Student: What chemical problem does this site on the DUF192 domain-containing protein from Candidatus Kaiserbacteria pose for an antibody Fv?

Tutor: Much of it is loop, with exposed backbone that needs hydrogen-bond partners and leucines lying close to charged side chains. A binder must cover the greasy parts while accommodating the polar ones. All structures and binding changes here are computed predictions, not measurements.

Student: Here is the target: MQNSAQTPLPVAATQNPASSTVRIGGETLRVTVAATEAARERGLSGRTGLLGDEGMLFVFPRDGTYAFWMKDMLFSIDIIWISPGGRIVHVAPNVSPATYPEDFVSPASARYVLEVPAGFVDAHGVKVGDIVGL

And here is the starting Fv, with its heavy chain (HC) and light chain (LC) each numbered sequentially: VH: EVQLVESGGGLVQPGGSLRLSCAASGFTFSDAFMHWVRQAPGKGLEWVAVINPEFGKTAYADSVKGRFTISADTSKNTAYLQMNSLRAEDTAVYYCARRGSLTLPAIEYWGQGTLVTVSS VL: DIQMTQSPSSLSASVGDRVTITCRASQDIGFSLAWYQQKPGKAPKLLIYSADRLQSGVPSRFSGSGSGTDFTLTISSLQPEDFATYYCQQYLYVPYTFGQGTKVEIK

Folding the sequences together gives this model.
Amino acid sequence: MQNSAQTPLPVAATQNPASSTVRIGGETLRVTVAATEAARERGLSGRTGLLGDEGMLFVFPRDGTYAFWMKDMLFSIDIIWISPGGRIVHVAPNVSPATYPEDFVSPASARYVLEVPAGFVDAHGVKVGDIVGL
Amino acid sequence: EVQLVESGGGLVQPGGSLRLSCAASGFTFSDAFMHWVRQAPGKGLEWVAVINPEFGKTAYADSVKGRFTISADTSKNTAYLQMNSLRAEDTAVYYCARRGSLTLPAIEYWGQGTLVTVSS
Amino acid sequence: DIQMTQSPSSLSASVGDRVTITCRASQDIGFSLAWYQQKPGKAPKLLIYSADRLQSGVPSRFSGSGSGTDFTLTISSLQPEDFATYYCQQYLYVPYTFGQGTKVEIK
């Protein structure tokens, strides 16, 4: 049921970590969780980078084909779309700030999107079909 | 060896202009985010601006927005800070600075600073 | 803008003392917090990044902790070369902001 799939939210009210961990490509990442509409729209805009083991995890309330863009971004990233079960369904590697206003959209439904430093996917052999530990 | 050398500081009247330069060496300039950070006499540190030289993307502190312009010339490995409409409160030592690496966004490398004095 | 508030503004300590400096962010910055040391007439030196990670070449007596809004720099056994001013800085979003500084003086 949709209601029983309560957002696995950052839940500032319950456990209070602003961030969480994600396992992908043999790495453990510290992630900032973007689970509100406002946080998701802001994304990484205004950041000057990510640590090599850092990312942003976008959490959506429903499965869908969510579009991402590089508005107001200062640096390049890899974008990874993830199914509710944690399977990678699409990857956009090396997405540059220069691409805006281009949209990047998964051809398959996703529940989560992970943004990581550009080159992460290639460096760690991350592929469509891989399982992400959320 | 990473080196950052600032130049262009000096005495200027209110309303005047100065251009600071930061000559960089010892690294691939297009991979570096270059910052300017200032420190007024006896005061703390204040971030001023950043540029990503690869894409020319910039951001500024509100206190300088519209008056200062950060730029970079990748062929010369040099960052610049054009300061217009200078005010007494812009008096500070101006540091050129660079992030640690592609995967370390915190500022790690600093020049020795150049003094800008804005006084009648 | 994200405001950073350090405490204390200054402190006096003796060689060998354990020193603790705190930094509070006005909003959640996760782990995007750095600590700098500055000696008079010198540029700042990076000590800690990502809240708790020691920069290369920095002595192990320095450590950082915290996440979210509350952060701590600890010097486990103060040495003569550690008398300086210390700044925290958030680097989550531009404009970056520094704390006002904490001056550590010899007692």

Tell me if HC F55Y with LC Y93E compromises binding.

Tutor: No, predicted binding is about the same. In CDR-H2, Y55 keeps the phenylalanine's contacts with target S96 and P97, reaches A98 and hydrogen-bonds to S76. In CDR-L3, E93 forms a salt bridge with target R42 and still touches G46, but gives up the tyrosine's contacts with S45 and R47 and its bond to the G43 backbone. HC K57 also leaves target L74. Gains and losses may cancel, and the parent sequence stays.

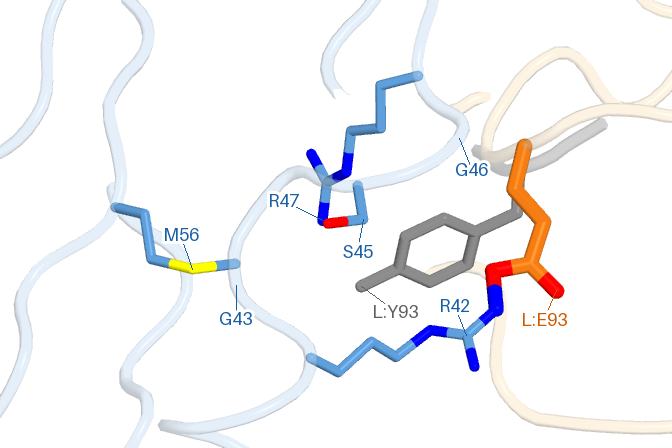
LC Y93E near target R42, G43, S45, G46 and R47, with the old side chain gray, the new one orange and target residues blue. The close-ups each come from a single predicted structure, whose polar contacts are dashed; the text counts only contacts that most of the models share.

Student: Rank LC F31V against the parent sequence: which binds more strongly?

Tutor: The parent, by a wide predicted margin. F31 in CDR-L1 lies against target S19 and R30, whereas the valine variant cannot be placed reliably on the target. A short, branched side chain probably cannot replace the broad face that a ring offers an arginine.

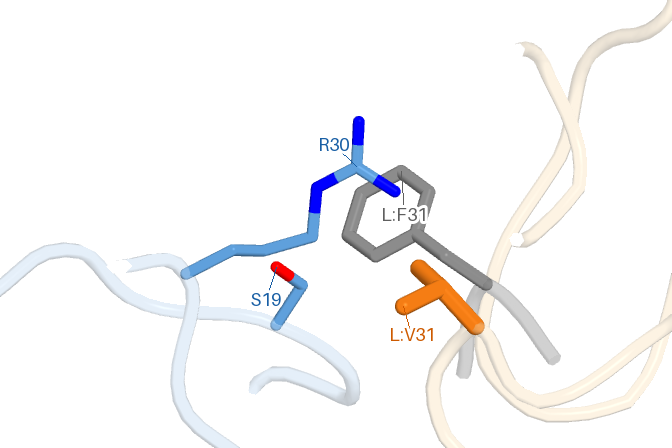
LC F31V with target S19 and R30.

Student: Describe how the variant with LC Y49Q and LC R53A binds compared with the parent.

Tutor: It is predicted to bind far more weakly. In the parent, framework residue Y49 covers target L51, and R53 in CDR-L2 pairs with target D53, despite sitting near the positive R30. The variant yields no trustworthy bound structure. Losing the hydrophobic contact, the salt bridge or both could be responsible.

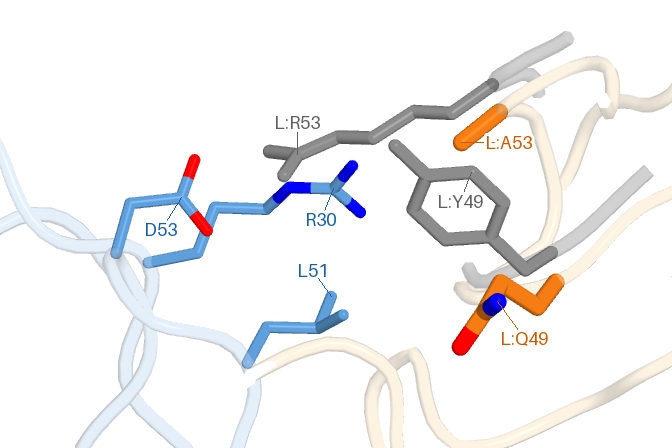
LC Y49Q and R53A with target R30, L51 and D53.

Student: Does HC F33L compromise binding?

Tutor: Yes, severely, according to the prediction. F33 in CDR-H1 meets target T48, L74 and F75, and with leucine the binding mode becomes uncertain. Since leucine is also hydrophobic, I suspect that shape matters here as well as greasiness.

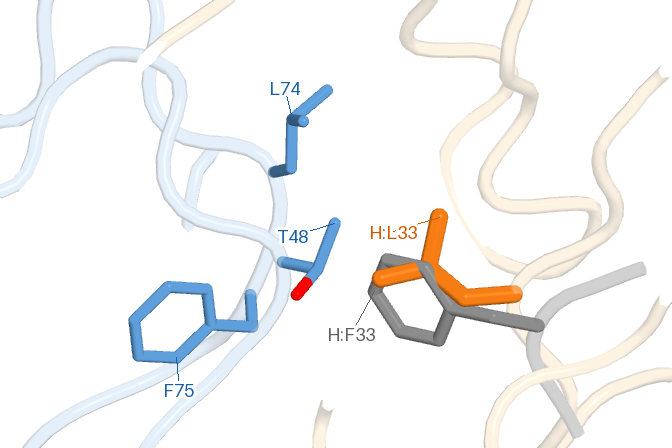
HC F33L with target T48, L74 and F75.

Student: Which ranks higher, LC L92I or the parent?

Tutor: The parent is predicted to bind more strongly. Both isomers touch target R47 from CDR-L3, but the surroundings change. LC S32 gains a hydrogen bond to target R47 and LC Y96 one to the G46 backbone, while LC Y93 leaves target S45 and G46, and HC T103 loses its backbone bond to target G52. Branching next to the main chain may shift how the loop sits.

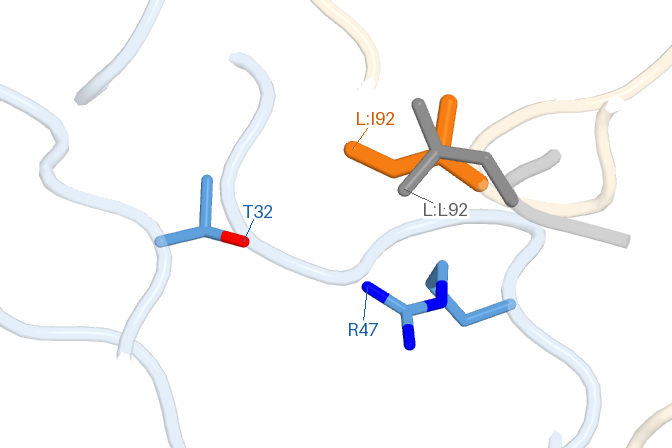
LC L92I with target T32 and R47.

Student: How does the variant with LC Y91D and LC Y96E bind?

Tutor: It is predicted to bind more tightly, and becomes the parent sequence. In CDR-L3, Y91 has no consistent target contact, while D91 grazes target R47. E96 preserves the tyrosine's hydrogen bond to target T48 with less surface contact, and HC P105 slips off target L50. Negative charge near R47 may help, but the contacts don't clearly explain the gain or assign it to either substitution.

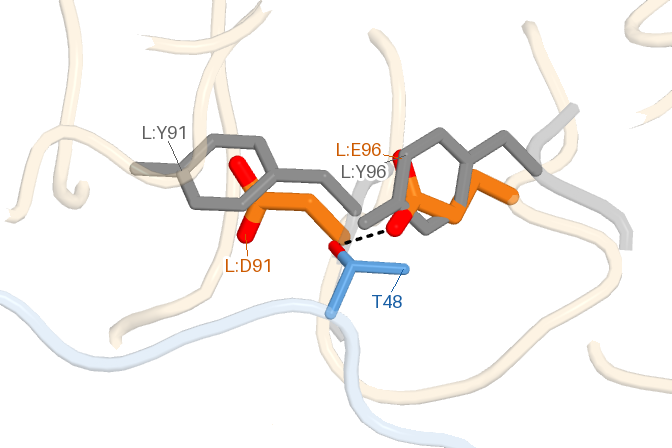
LC Y91D and Y96E with target T48.

Student: Tell me if HC T58L with LC F31E compromises binding.

Tutor: Yes, predicted binding falls. HC position 58, in CDR-H2, only brushes target L74 with either side chain. LC E31 stays against target R30, as phenylalanine does, and adds a salt bridge. An exposed ion pair competes with water and may be worth less than the ring, though L58 could share the blame.

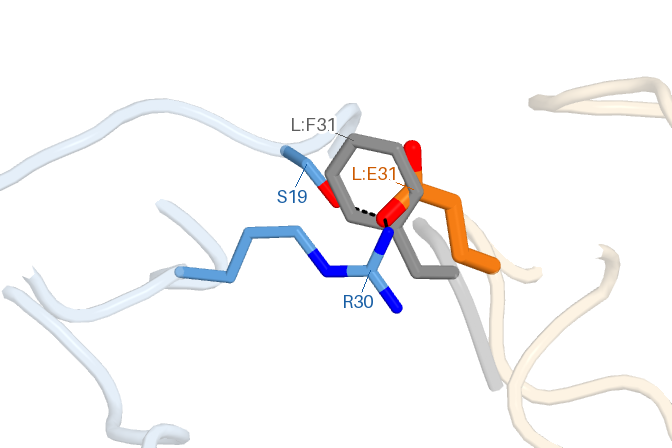
LC F31E with target S19 and R30.

Student: Rank HC N52G with LC S32D against the parent.

Tutor: The parent appears much stronger in the prediction. Glycine removes the hydrogen bond from N52, in CDR-H2, to the target L74 backbone. In CDR-L1, D32 turns serine's hydrogen bond with target R47 into a salt bridge, but lies near the negative target E54. HC R99 also loses its bond to the target T48 backbone, and LC L92 leaves R47. Both lost backbone bonds and charge repulsion are plausible costs.

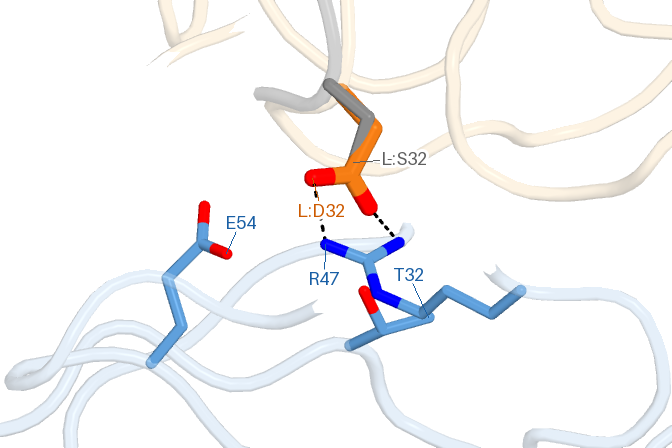
LC S32D with target T32, R47 and E54.

Student: Describe how LC L92F binds compared with the parent.

Tutor: It is predicted to bind far more tightly, so it is the new parent. Leucine touches only target R47. Phenylalanine keeps that contact and extends to target T32, while its backbone hydrogen-bonds to R47. The flat ring seems to span this patch in a way that neither leucine nor isoleucine can.

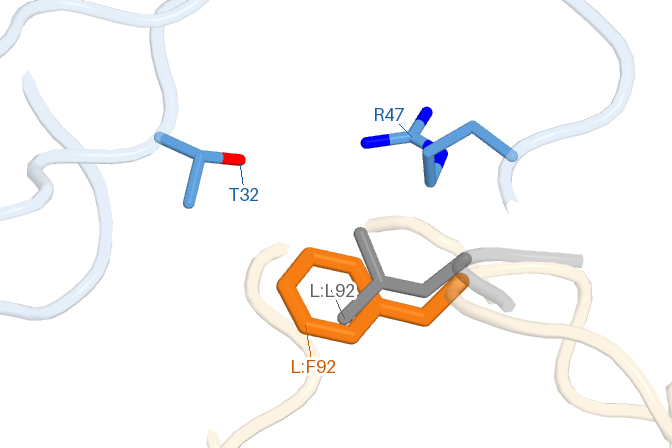
LC L92F with target T32 and R47.

Student: Does LC R53P compromise binding?

Tutor: Yes, the predicted loss is large. Proline makes no lasting target contact, so the salt bridge to target D53 disappears. Neither relief from the repulsion with target R30 nor a new contact between HC P105 and target G49 compensates. The bridge probably matters, though proline may also distort CDR-L2.

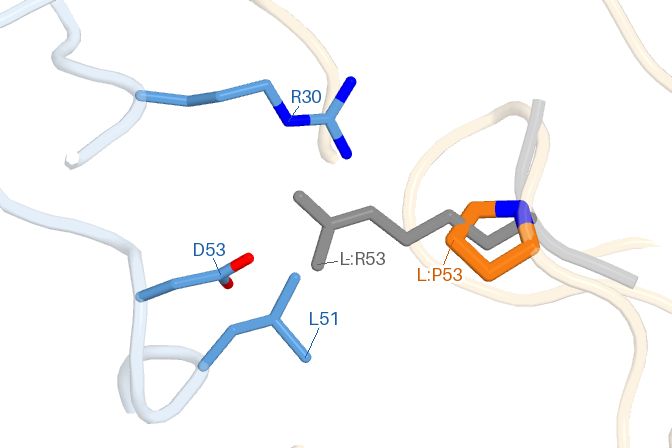
LC R53P with target R30, L51 and D53.

Student: Which binds more strongly, the parent or HC F33I with LC R53K?

Tutor: The prediction favors the parent. LC K53 keeps the bridge to target D53 without arginine's close approach to R30, and HC P105 gains target G49. HC I33, however, only skims target T48 and L74 and misses F75. Given the leucine result, I suspect the isoleucine, but this pair doesn't clear the lysine.

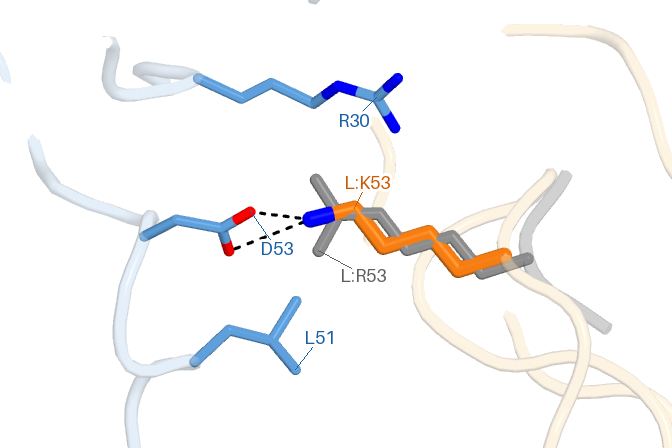
LC R53K with target R30, L51 and D53.

Student: How does HC F33M with LC S50A compare?

Tutor: It is predicted to bind more tightly and takes over as parent. HC M33 keeps target T48 but lets go of L74 and F75. In CDR-L2, A50 loses serine's side-chain hydrogen bond to target R30 and retains the backbone one. Meanwhile HC P105 regains target L50, and LC F31 reaches target E54. Flexible methionine may settle where branched side chains fit poorly, but neither substitution can be credited alone.

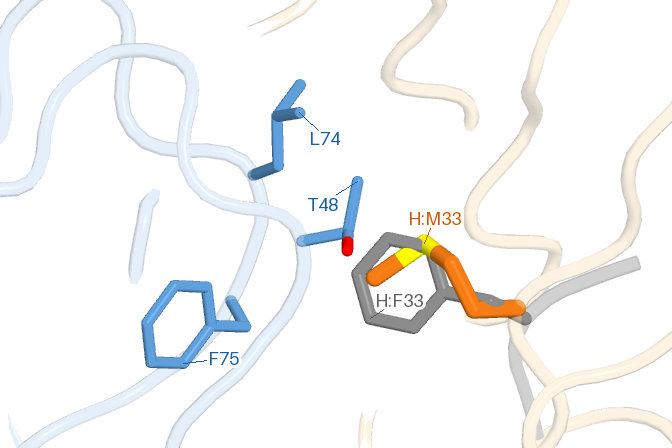
HC F33M with target T48, L74 and F75.

Student: Tell me if HC K57W compromises binding.

Tutor: Yes, predicted binding drops sharply. Both side chains reach from CDR-H2 to target L74 and P97. Elsewhere, HC T103 gains target L51 and LC S32 bonds to target R47, while HC P105 loses target L50. These shifts don't account for so large a drop; perhaps lysine's slenderness or charge matters.

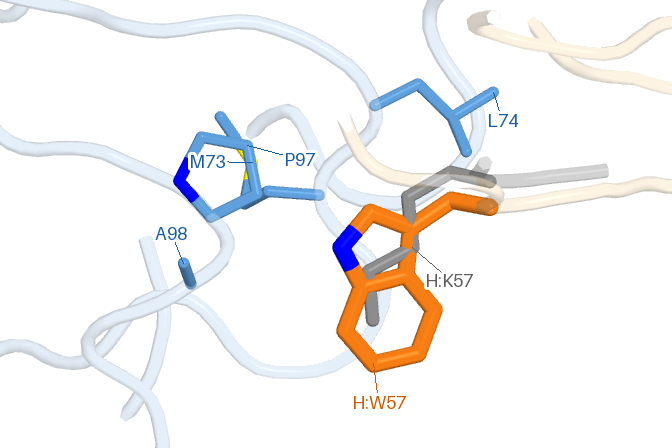
HC K57W with target M73, L74, P97 and A98.

Student: Rank HC N52F against the parent.

Tutor: The parent is far stronger in the model. The ring rests against target L74 and F75 but cannot make asparagine's hydrogen bond to the L74 backbone. HC F55 also loses target S96, although LC S32 bonds to target R47. As the glycine variant also suggests, this position seems to need a polar partner for the backbone, despite its greasy neighbors.

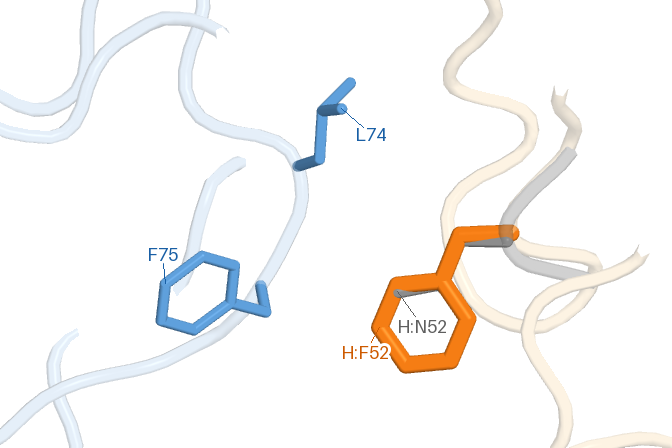
HC N52F with target L74 and F75.

Student: Describe how LC D52G binds compared with the parent.

Tutor: It is expected to bind about as well, and the parent stays. This CDR-L2 position loses its salt bridge to target R30, and LC A50 loses its backbone bond to the same arginine. Water may replace these partners at little net cost.

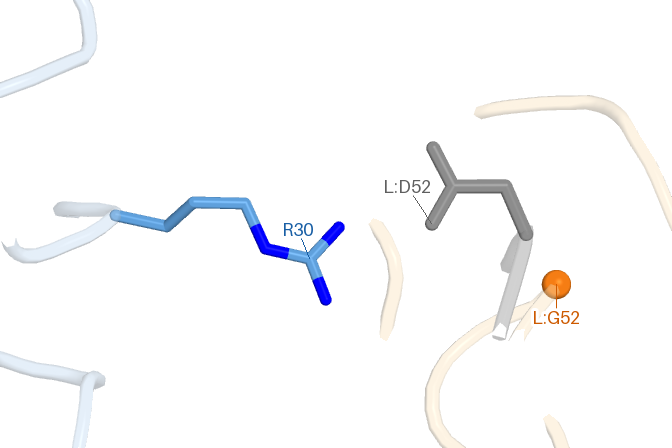
LC D52G with target R30.

Student: Does HC F55W compromise binding?

Tutor: No, predicted binding is intact but no better, so it isn't adopted. Like tyrosine, tryptophan keeps target S96 and P97 and adds A98. Any of these rings seems able to cover the proline, with little reward for extra reach.

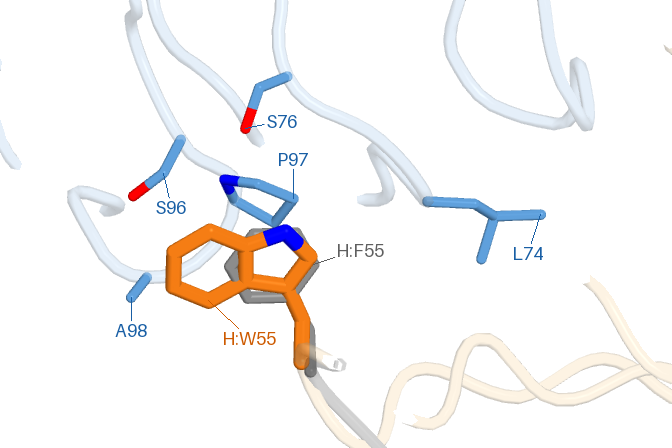
HC F55W with target L74, S76, S96, P97 and A98.

Student: Which ranks higher, HC K57F with HC R99S or the parent?

Tutor: The parent, with much stronger predicted binding. F57 still meets target L74 and P97, but S99 in CDR-H3 loses arginine's hydrogen bond to the target T48 backbone. HC T103 loses its close fit against target G52, and new bonds from HC S101 to the target L50 backbone and LC S32 to target R47 don't compensate. Either substitution could hurt, as tryptophan at 57 does so alone.

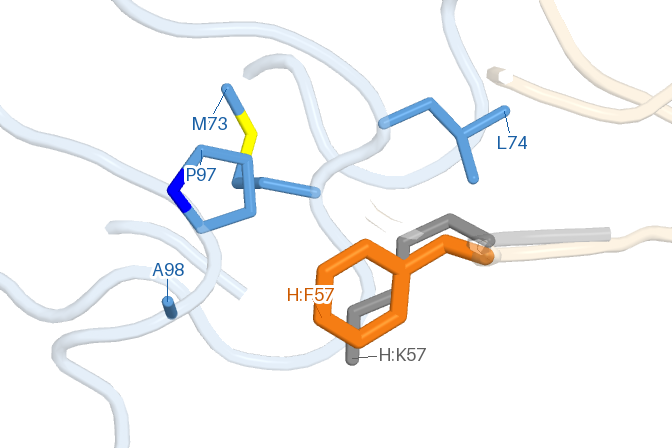
HC K57F with target M73, L74, P97 and A98.

Student: Which design is best overall?

Tutor: The one carrying HC F33M and LC S50A, Y91D, L92F and Y96E. Its interface is modelled with confidence, and it is predicted to bind far better than the start.

Its sequence is: VH: EVQLVESGGGLVQPGGSLRLSCAASGFTFSDAMMHWVRQAPGKGLEWVAVINPEFGKTAYADSVKGRFTISADTSKNTAYLQMNSLRAEDTAVYYCARRGSLTLPAIEYWGQGTLVTVSS VL: DIQMTQSPSSLSASVGDRVTITCRASQDIGFSLAWYQQKPGKAPKLLIYAADRLQSGVPSRFSGSGSGTDFTLTISSLQPEDFATYYCQQDFYVPETFGQGTKVEIK

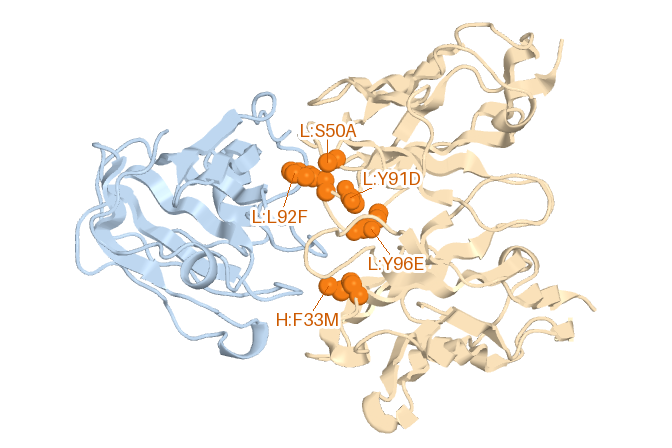
The whole final complex, with the target pale blue, the binder pale orange and side chains that differ from the start as orange spheres.

Student: What does this target want from a binder?

Tutor: The predictions favor aromatic rings against its arginines: LC F92 across target T32 and R47, the clearest single gain, and LC F31 at target R30. They also favor keeping polar partners for its loops, with HC N52 at the target L74 backbone and probably HC R99 and LC E96 at target T48. LC R53 is best left paired with target D53, and HC K57 beside target L74 and P97. HC P105 and LC Y49 cover target L51, though neither is tested alone.

LC D91 with E96, and HC M33 with LC A50, are supported only as pairs. HC 55 accepts different aromatics, and the salt bridge from LC D52 looks dispensable.

The predictions argue against branched aliphatics at HC 33, LC 31 and LC 92, rings at HC 52 and 57, and proline at LC 53. Nor do they reliably reward an added salt bridge, especially when it costs a ring's contact or brings like charges together.